Side-chain swaps in a minibinder against a RusA family endonuclease

This site on a RusA family crossover junction endodeoxyribonuclease posed a problem of mixed chemistry. Exposed methionine and proline side chains lay among acidic loop residues, with basic residues on the neighbouring helices. A binder had to cover the nonpolar surface while leaving charges and backbone groups either paired or in water.

Target sequence: MTHRFTLPLCVILKRKTKKDVRLSVNLNTFRAMHHRTYTEAKIEYARVMREQLDKFDPLMGQMHIHYDYYAAMNNNPDLDNFVGAAKKYFQDAMVKSGFIEDDNVNFIVSNSEKYCGIDRKNPRIEVTIKELTA

Starting binder, 93 residues: SNLTEEERKAQLKKYYLQIYRLLMQLLRLDEGDMPEHLAQLAEVLKKVSGEVAKQANELVEKIKEVRAKGSEKESKELRSEMHNFTISLIRGL

A model of the two together, with the target as the first chain:
């Protein structure tokens, strides 16, 4: 079975009487965040990802995770900046949902990433997980 | 039922993985969702042996203790225990 997920490039934090906060999922934004905002965004990211993660039975073994990055604009995006941030939030979401036990090297033994060009209508990261069965 | 032996084993494996999922979620839930997850777990436990259900409920009690303490070390140890529990069940099919 092939596990596929679509990761957002932004998280929307809802506010009751003020404008929603749109936060880009990238390392530069993470470095600038107040710790409380970082945690709030991580929780919301996990909530958004839960529906996709719940479609699959848990992975009990080792895996390789591939990330295909589709950029929002042609501004020389840094692949590590976006994929690195997405790894942090997506791996946390996988553990929190019970899809995997932990995100250390006993389970996630390798990953790969690729820049797939611009998709202005649907910027995203596409994840493909390959189980490494014995 | 009308299931083949292979279909029965596959269905039981699916229940064991659902139990694992629910236990992992119970351990790492933010507050407020515990009753719903416990109800979902109770439904799945009706589909497995009484001994498996008993062991799963013992893990639920450990989950409550670990959550009350807030210890990340104990949380990691319990996640490993729940993983090993599930693997042992699947290997027994």
């Amino acid at each position: 079975m092939t596990h596929r997920f679509t990761l957002p490039l932004c998280v929307i934090l809802k506010r009751k009487t003020k404008k929603d906060v749109r936060l880009s999922v990238n390392l530069n934004t993470f470095r600038a965040m107040h710790h409380r905002t970082y945690t709030e965004a991580k929780i919301e990211y996990a909530r958004v990802m839960r529906e996709q993660l719940d479609k699959f039975d848990p992975l009990m073994g080792q895996m390789h995770i591939h990330y295909d990055y589709y950029a929002a604009m042609n501004n020389n995006p840094d692949l590590d900046n976006f994929v690195g941030a997405a790894k942090k939030y997506f791996q946390d979401a996988m553990v929190k949902s019970g899809f995997i036990e932990d995100d250390n090297v006993n389970f996630i033994v390798s990953n790969s990433e690729k820049y797939c060009g611009i998709d202005r209508k649907n910027p995203r990261i596409e994840v493909t997980i390959k189980e490494l069965t014995a | 039922s009308n299931l083949t032996e292979e279909e029965r084993k596959a269905q039981l494996k699916k229940y064991y993985l659902q139990i694992y999922r629910l236990l992992m979620q119970l351990l790492r839930l933010d507050e407020g969702d515990m009753p719903e997850h416990l109800a979902q777990l109770a439904e799945v436990l009706k589909k497995v042996s009484g001994e498996v259900a008993k062991q799963a409920n013992e893990l639920v009690e450990k989950i409550k203790e670990v959550r009350a303490k807030g210890s990340e070390k104990e949380s990691k140890e319990l996640r490993s225990e729940m993983h090993n529990f599930t693997i042992s069940l699947i290997r027994g099919l």

Every structure and binding outcome described here was computed rather than measured.

The binder faced the target mainly with helices 1 and 4. Each design was made from the parent, meaning the best design up to that point, and compared with it. All swaps were in the binder.

1. R21->H replaced a helix 1 arginine that formed a salt bridge with target D54, hydrogen-bonded to the F56 backbone and lay against P58 and G98. Predicted binding was far weaker. The design could not be placed reliably on the target, possibly because histidine, shorter and mostly neutral, lacked the reach and charge of arginine.

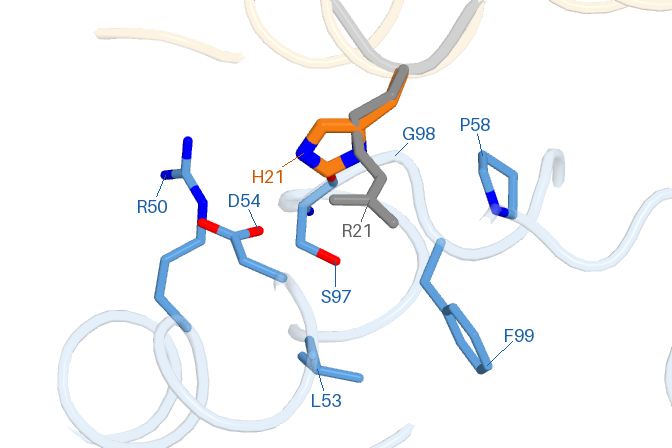
R21->H overlaid on the parent's pose, with the old side chain gray, the new one orange and target residues, including D54, P58 and G98, blue. Here and below, any dashes link polar atoms that lie close in one sampled model; the discussion ignores those that don't recur across predictions.

2. R21->K exchanged the same arginine, with its links to target D54 and F56, for lysine. The swap was predicted to be tolerated, and the parent stayed. Lysine reproduced the salt bridge, the backbone hydrogen bond and the packing, suggesting that either long, positive side chain could serve.

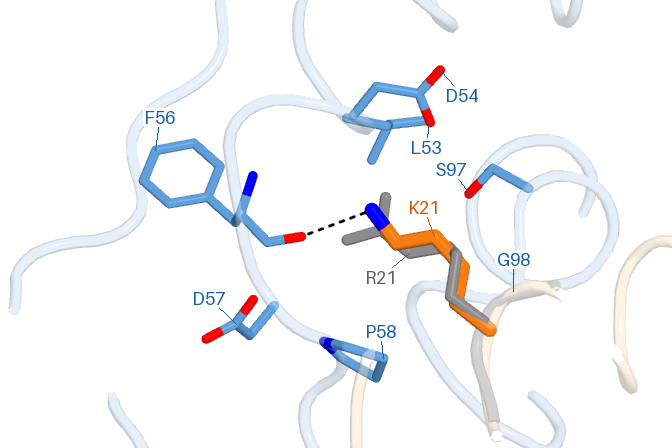
R21->K beside target D54, F56, P58 and G98.

3. Y20->F removed the hydroxyl from a helix 1 ring that rested on target P58 and M60. The modelled interaction got much stronger, and this design became the parent. F20 kept both contacts and added E101, while binder M24 reached target V95 amid other small adjustments. A ring with no hydroxyl to strip of water probably suited this largely nonpolar patch.

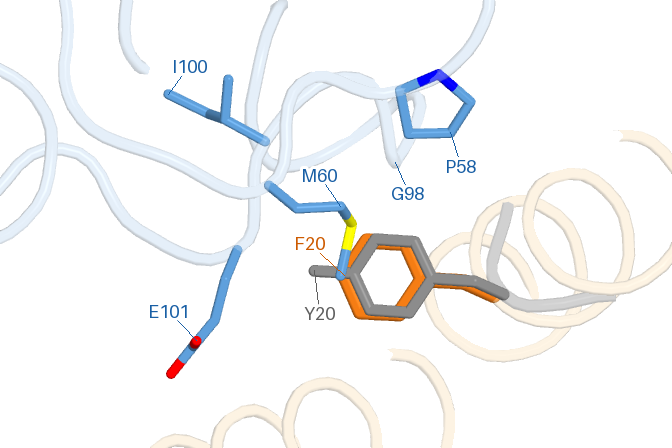
Y20->F with target P58, M60 and E101.

4. R21->Y + T86->W put aromatic rings on helices 1 and 4. In the parent, R21 touched target D54 and P58 and bonded to the F56 backbone, while T86 touched M60. A large predicted loss followed. The binder shifted, with Y21 against target S97 and W86 against P58 and M60, and binder K14 and L17 both lost target D57. The added bulk may have displaced it, but this design could not separate the two swaps.

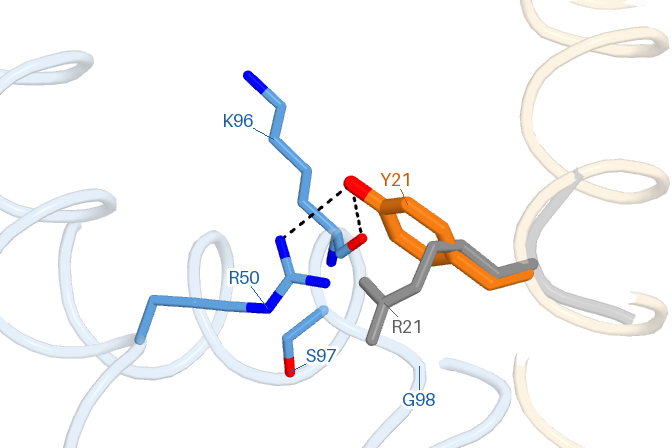
R21->Y near target R50, S97 and G98, with the parent overlaid on this design's pose.

5. Q25->H + H83->F altered two hydrogen-bonding residues. Q25, on helix 1, bonded to target R50 and the S97 backbone. H83, on helix 4, bonded to target E101 and the M60 backbone and also touched F107. The pair underperformed badly in silico. H25 kept the S97 bond but only leaned on R50, and F83 kept the packing with neither bond. Lost polar pairing at either position may have been responsible.

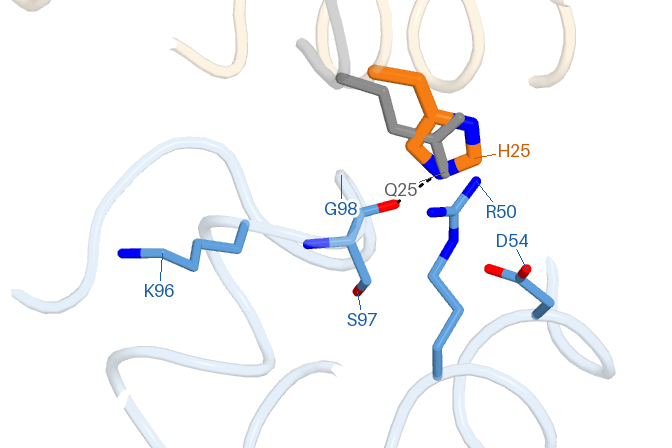
Q25->H among target R50, D54 and S97.

6. R28->M replaced a helix 1 arginine that only grazed target V95 and K96. The result was a predicted gain, and the swap was carried forward. Methionine settled against K96, plausibly covering the hydrocarbon part of that lysine without bringing another positive charge near it.

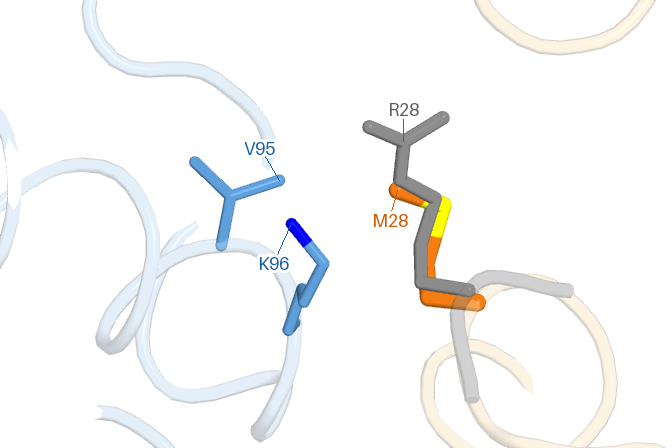
R28->M next to target V95 and K96.

7. L17->I moved the branch point of a helix 1 side chain that touched target D57 and M60. The modelled interaction got much weaker. I17 met D57 and P58 but no longer M60. Since the two residues are the same size, shape was the likely cause, with branching next to the backbone fitting this helical position poorly.

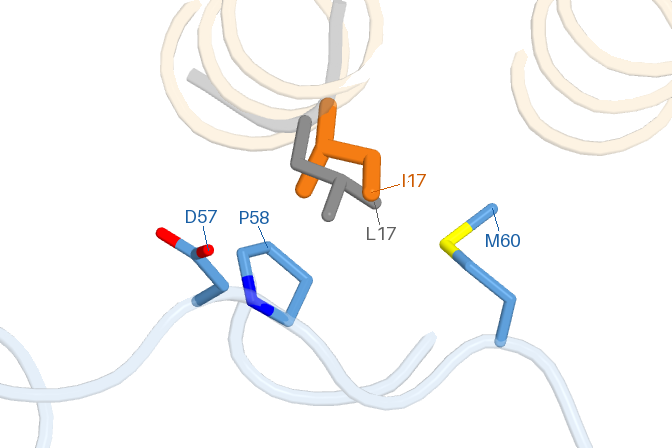
L17->I with target D57, P58 and M60.

8. H83->Y changed the ring that sat among target M60, E101 and F107 and hydrogen-bonded to the first two. Predicted binding was about the same, so the parent was retained. Tyrosine kept the packing and the M60 backbone bond but lost the bond to E101, and binder D33 gained a salt bridge with target R50. The E101 bond appeared dispensable in this setting.

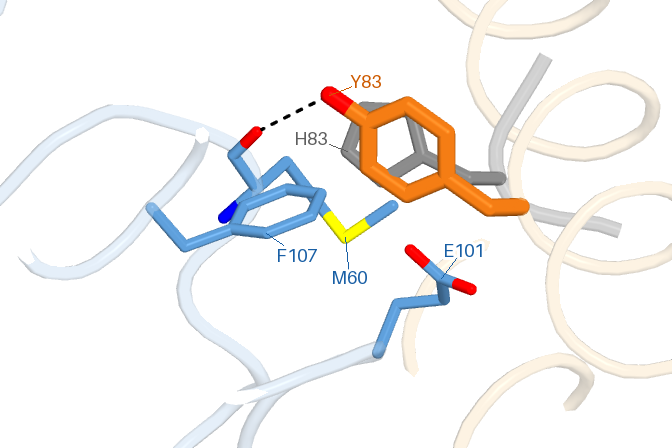
H83->Y among target M60, E101 and F107.

9. M28->N put a small amide in place of the methionine resting on target K96. This design ran level with the parent in silico and was not kept. N28 still touched K96 and bonded to the V95 backbone. Binder D30 gained a salt bridge with K96, while binder L29 lost contact with it. Shedding arginine's charge may therefore have mattered more than adding a hydrophobic group.

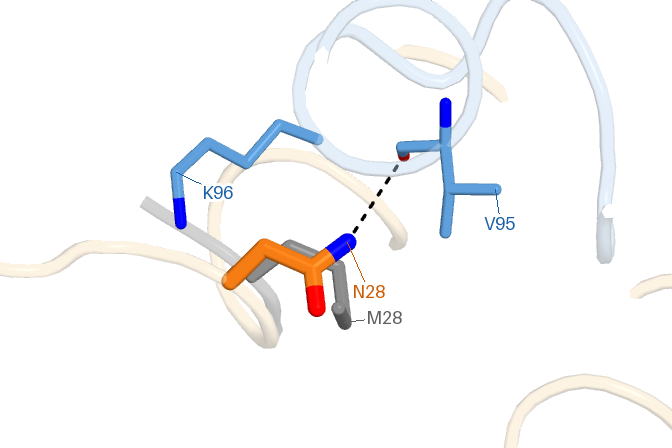
M28->N beside target V95 and K96.

10. Q25->R + H83->F replaced the glutamine bonded to target R50 and S97 and the histidine bonded to M60 and E101. Together they were predicted to be tolerated, leaving the parent in place. R25 kept the S97 bond and formed a salt bridge with D54, though it sat near the like charge of R50. F83 again packed without hydrogen bonds. This cast suspicion on H25 in design 5, although R25 could instead have offset a cost of F83.

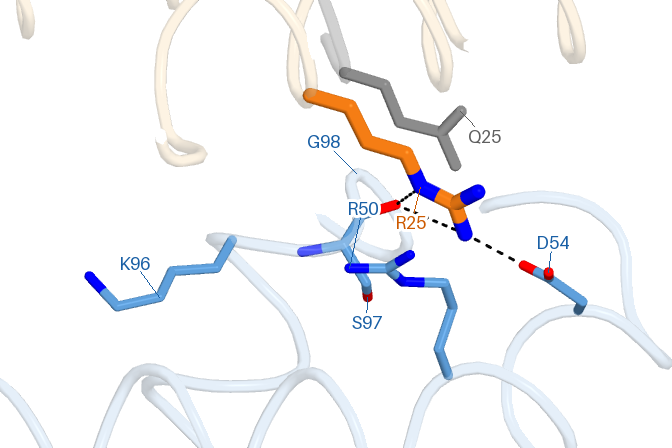
Q25->R with target R50, D54 and S97.

11. L17->V + H83->Y shortened the leucine lying on target D57 and M60 and enlarged the ring beside M60, E101 and F107. The combination was predicted to be very damaging. V17 touched D57, P58 and M60, and Y83 behaved as in design 8, where it had been neutral alone. Valine was thus the likelier cause. Its contacts did not explain the loss, but it shares isoleucine's branching next to the backbone.

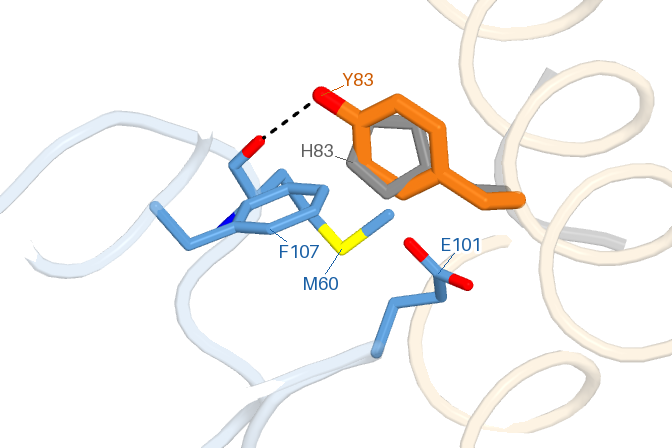
H83->Y alongside target M60, E101 and F107.

12. Q25->T shortened the side chain that spanned target R50 and the S97 backbone. Predicted binding was weaker. Threonine still bonded to R50 but lost S97, and the bond from binder H37 to target R50 also disappeared. It was probably too short to serve both partners.

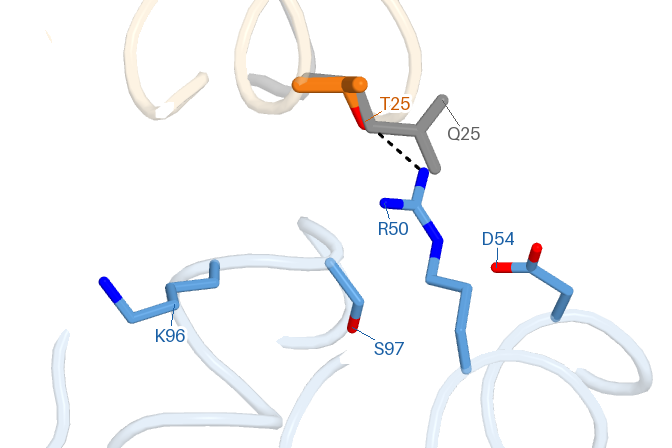
Q25->T near target R50 and S97.

13. R79->Y replaced a helix 4 arginine that formed a salt bridge with target D102, bonded to the E101 backbone and lay against V95 and E101. The predicted loss was large. The binder took a different pose, in which Y79 had no consistent partner. The arginine's hold on this acidic loop had probably helped set the orientation.

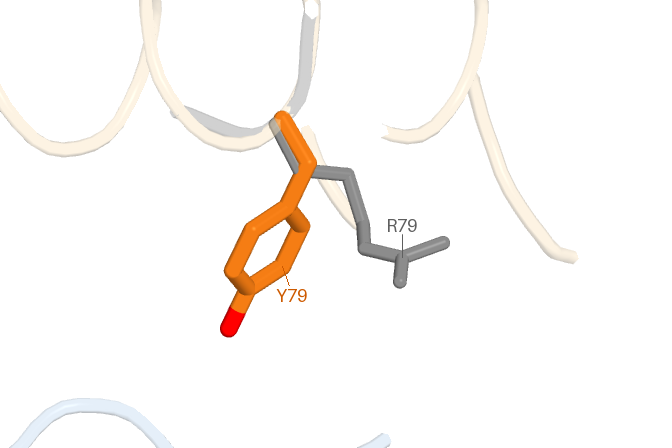
R79->Y with the parent overlaid on this design's pose and no target residue near enough to draw.

14. R21->Y, this time alone, changed an arginine that touched target P58 and G98 in the current parent. The design underperformed by a wide margin in silico. No dependable binding arrangement emerged, so tyrosine did not need W86 to cause trouble. As with histidine, a rigid ring seemed a poor substitute for a flexible, positive chain.

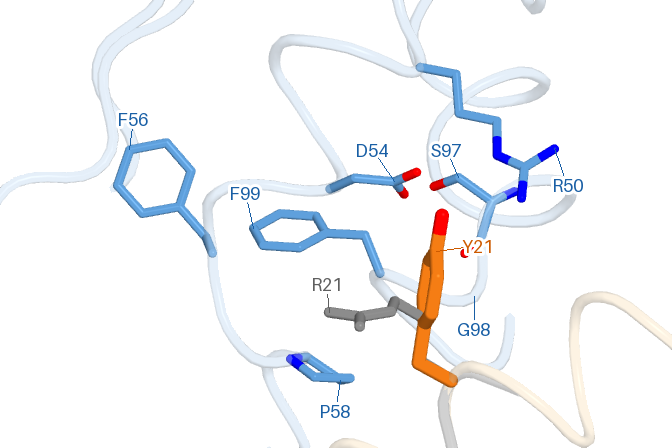
R21->Y overlaid on the parent's pose, near target D54, F56, P58 and G98.

15. D30->P + I87->M changed a loop aspartate with no lasting target contact and a helix 4 isoleucine that touched target M60. The pair outperformed the parent in silico and was carried forward. P30 reached target I43, and M87 stayed on M60. Proline may have stiffened the loop and added packing, or methionine may have fitted more closely, but neither swap was tested alone.

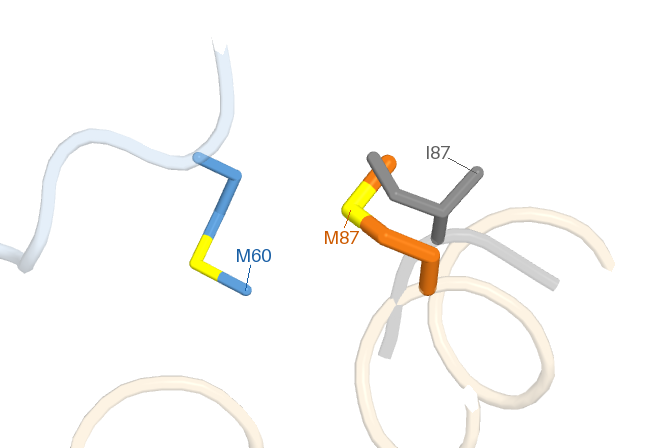
I87->M beside target M60.

16. R79->W substituted tryptophan for the arginine that engaged target V95, the E101 backbone and D102. Predicted binding fell sharply. The binder found no well-defined position, leaving no new contacts to interpret. Tryptophan, like tyrosine, could not form the salt bridge, which likely contributed to both losses.

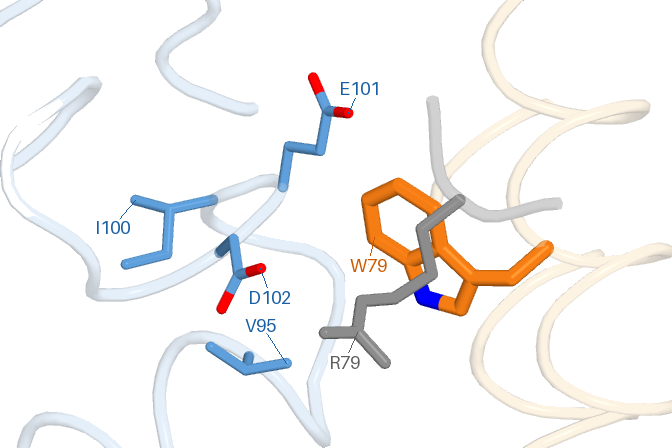
R79->W with target V95, E101 and D102.

17. F20->I traded the ring covering target P58, M60 and E101 for a smaller, branched side chain. The modelled interaction got weaker. Isoleucine reached only P58, suggesting that the position needed the breadth of a ring as well as nonpolar character.

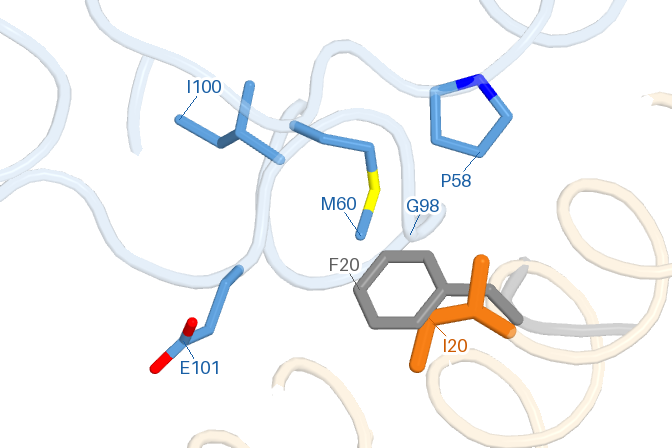
F20->I near target P58, M60 and E101.

18. F20->Y returned the hydroxyl to the ring lying on target P58, M60 and E101. The swap was predicted to be damaging. Y20 kept P58 and M60 and hydrogen-bonded to the E101 backbone, but that bond apparently did not repay the cost of taking the hydroxyl out of water. The direction agreed with design 3.

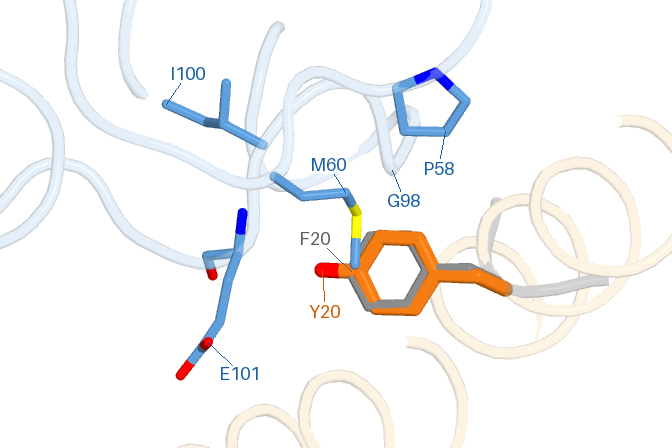
F20->Y among target P58, M60 and E101.

Design 15 was the best overall, differing from the start by Y20->F + R28->M + D30->P + I87->M. Its predicted binding was far stronger than the starting binder's, and its interface was modelled with confidence.

Final sequence: SNLTEEERKAQLKKYYLQIFRLLMQLLMLPEGDMPEHLAQLAEVLKKVSGEVAKQANELVEKIKEVRAKGSEKESKELRSEMHNFTMSLIRGL

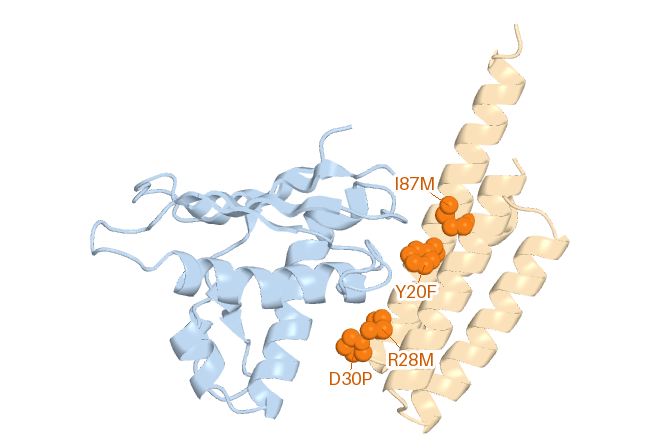
The whole final complex, with the target pale blue, the binder pale orange and side chains that differ from the start as orange spheres.

The predictions favored nonpolar cover over target P58 and M60, flanked by long, positive side chains. For that cover, binder position 20 did best with phenylalanine and position 17 with leucine. On the flanks, position 21 took arginine or lysine near target D54 and F56, and position 79 preferred arginine facing target E101 and D102.

Around this core, the models favored a residue at binder position 25 able to reach the target S97 backbone and pair with a nearby charge, as glutamine did. Position 28 suited uncharged methionine or asparagine beside target K96, and position 83 accepted histidine or tyrosine. Binder P30 and M87 were supported only as a pair. The choices to avoid, by these predictions, were rings at 21 or 79, isoleucine or valine at 17, tyrosine or isoleucine at 20, arginine at 28, and threonine or possibly histidine at 25.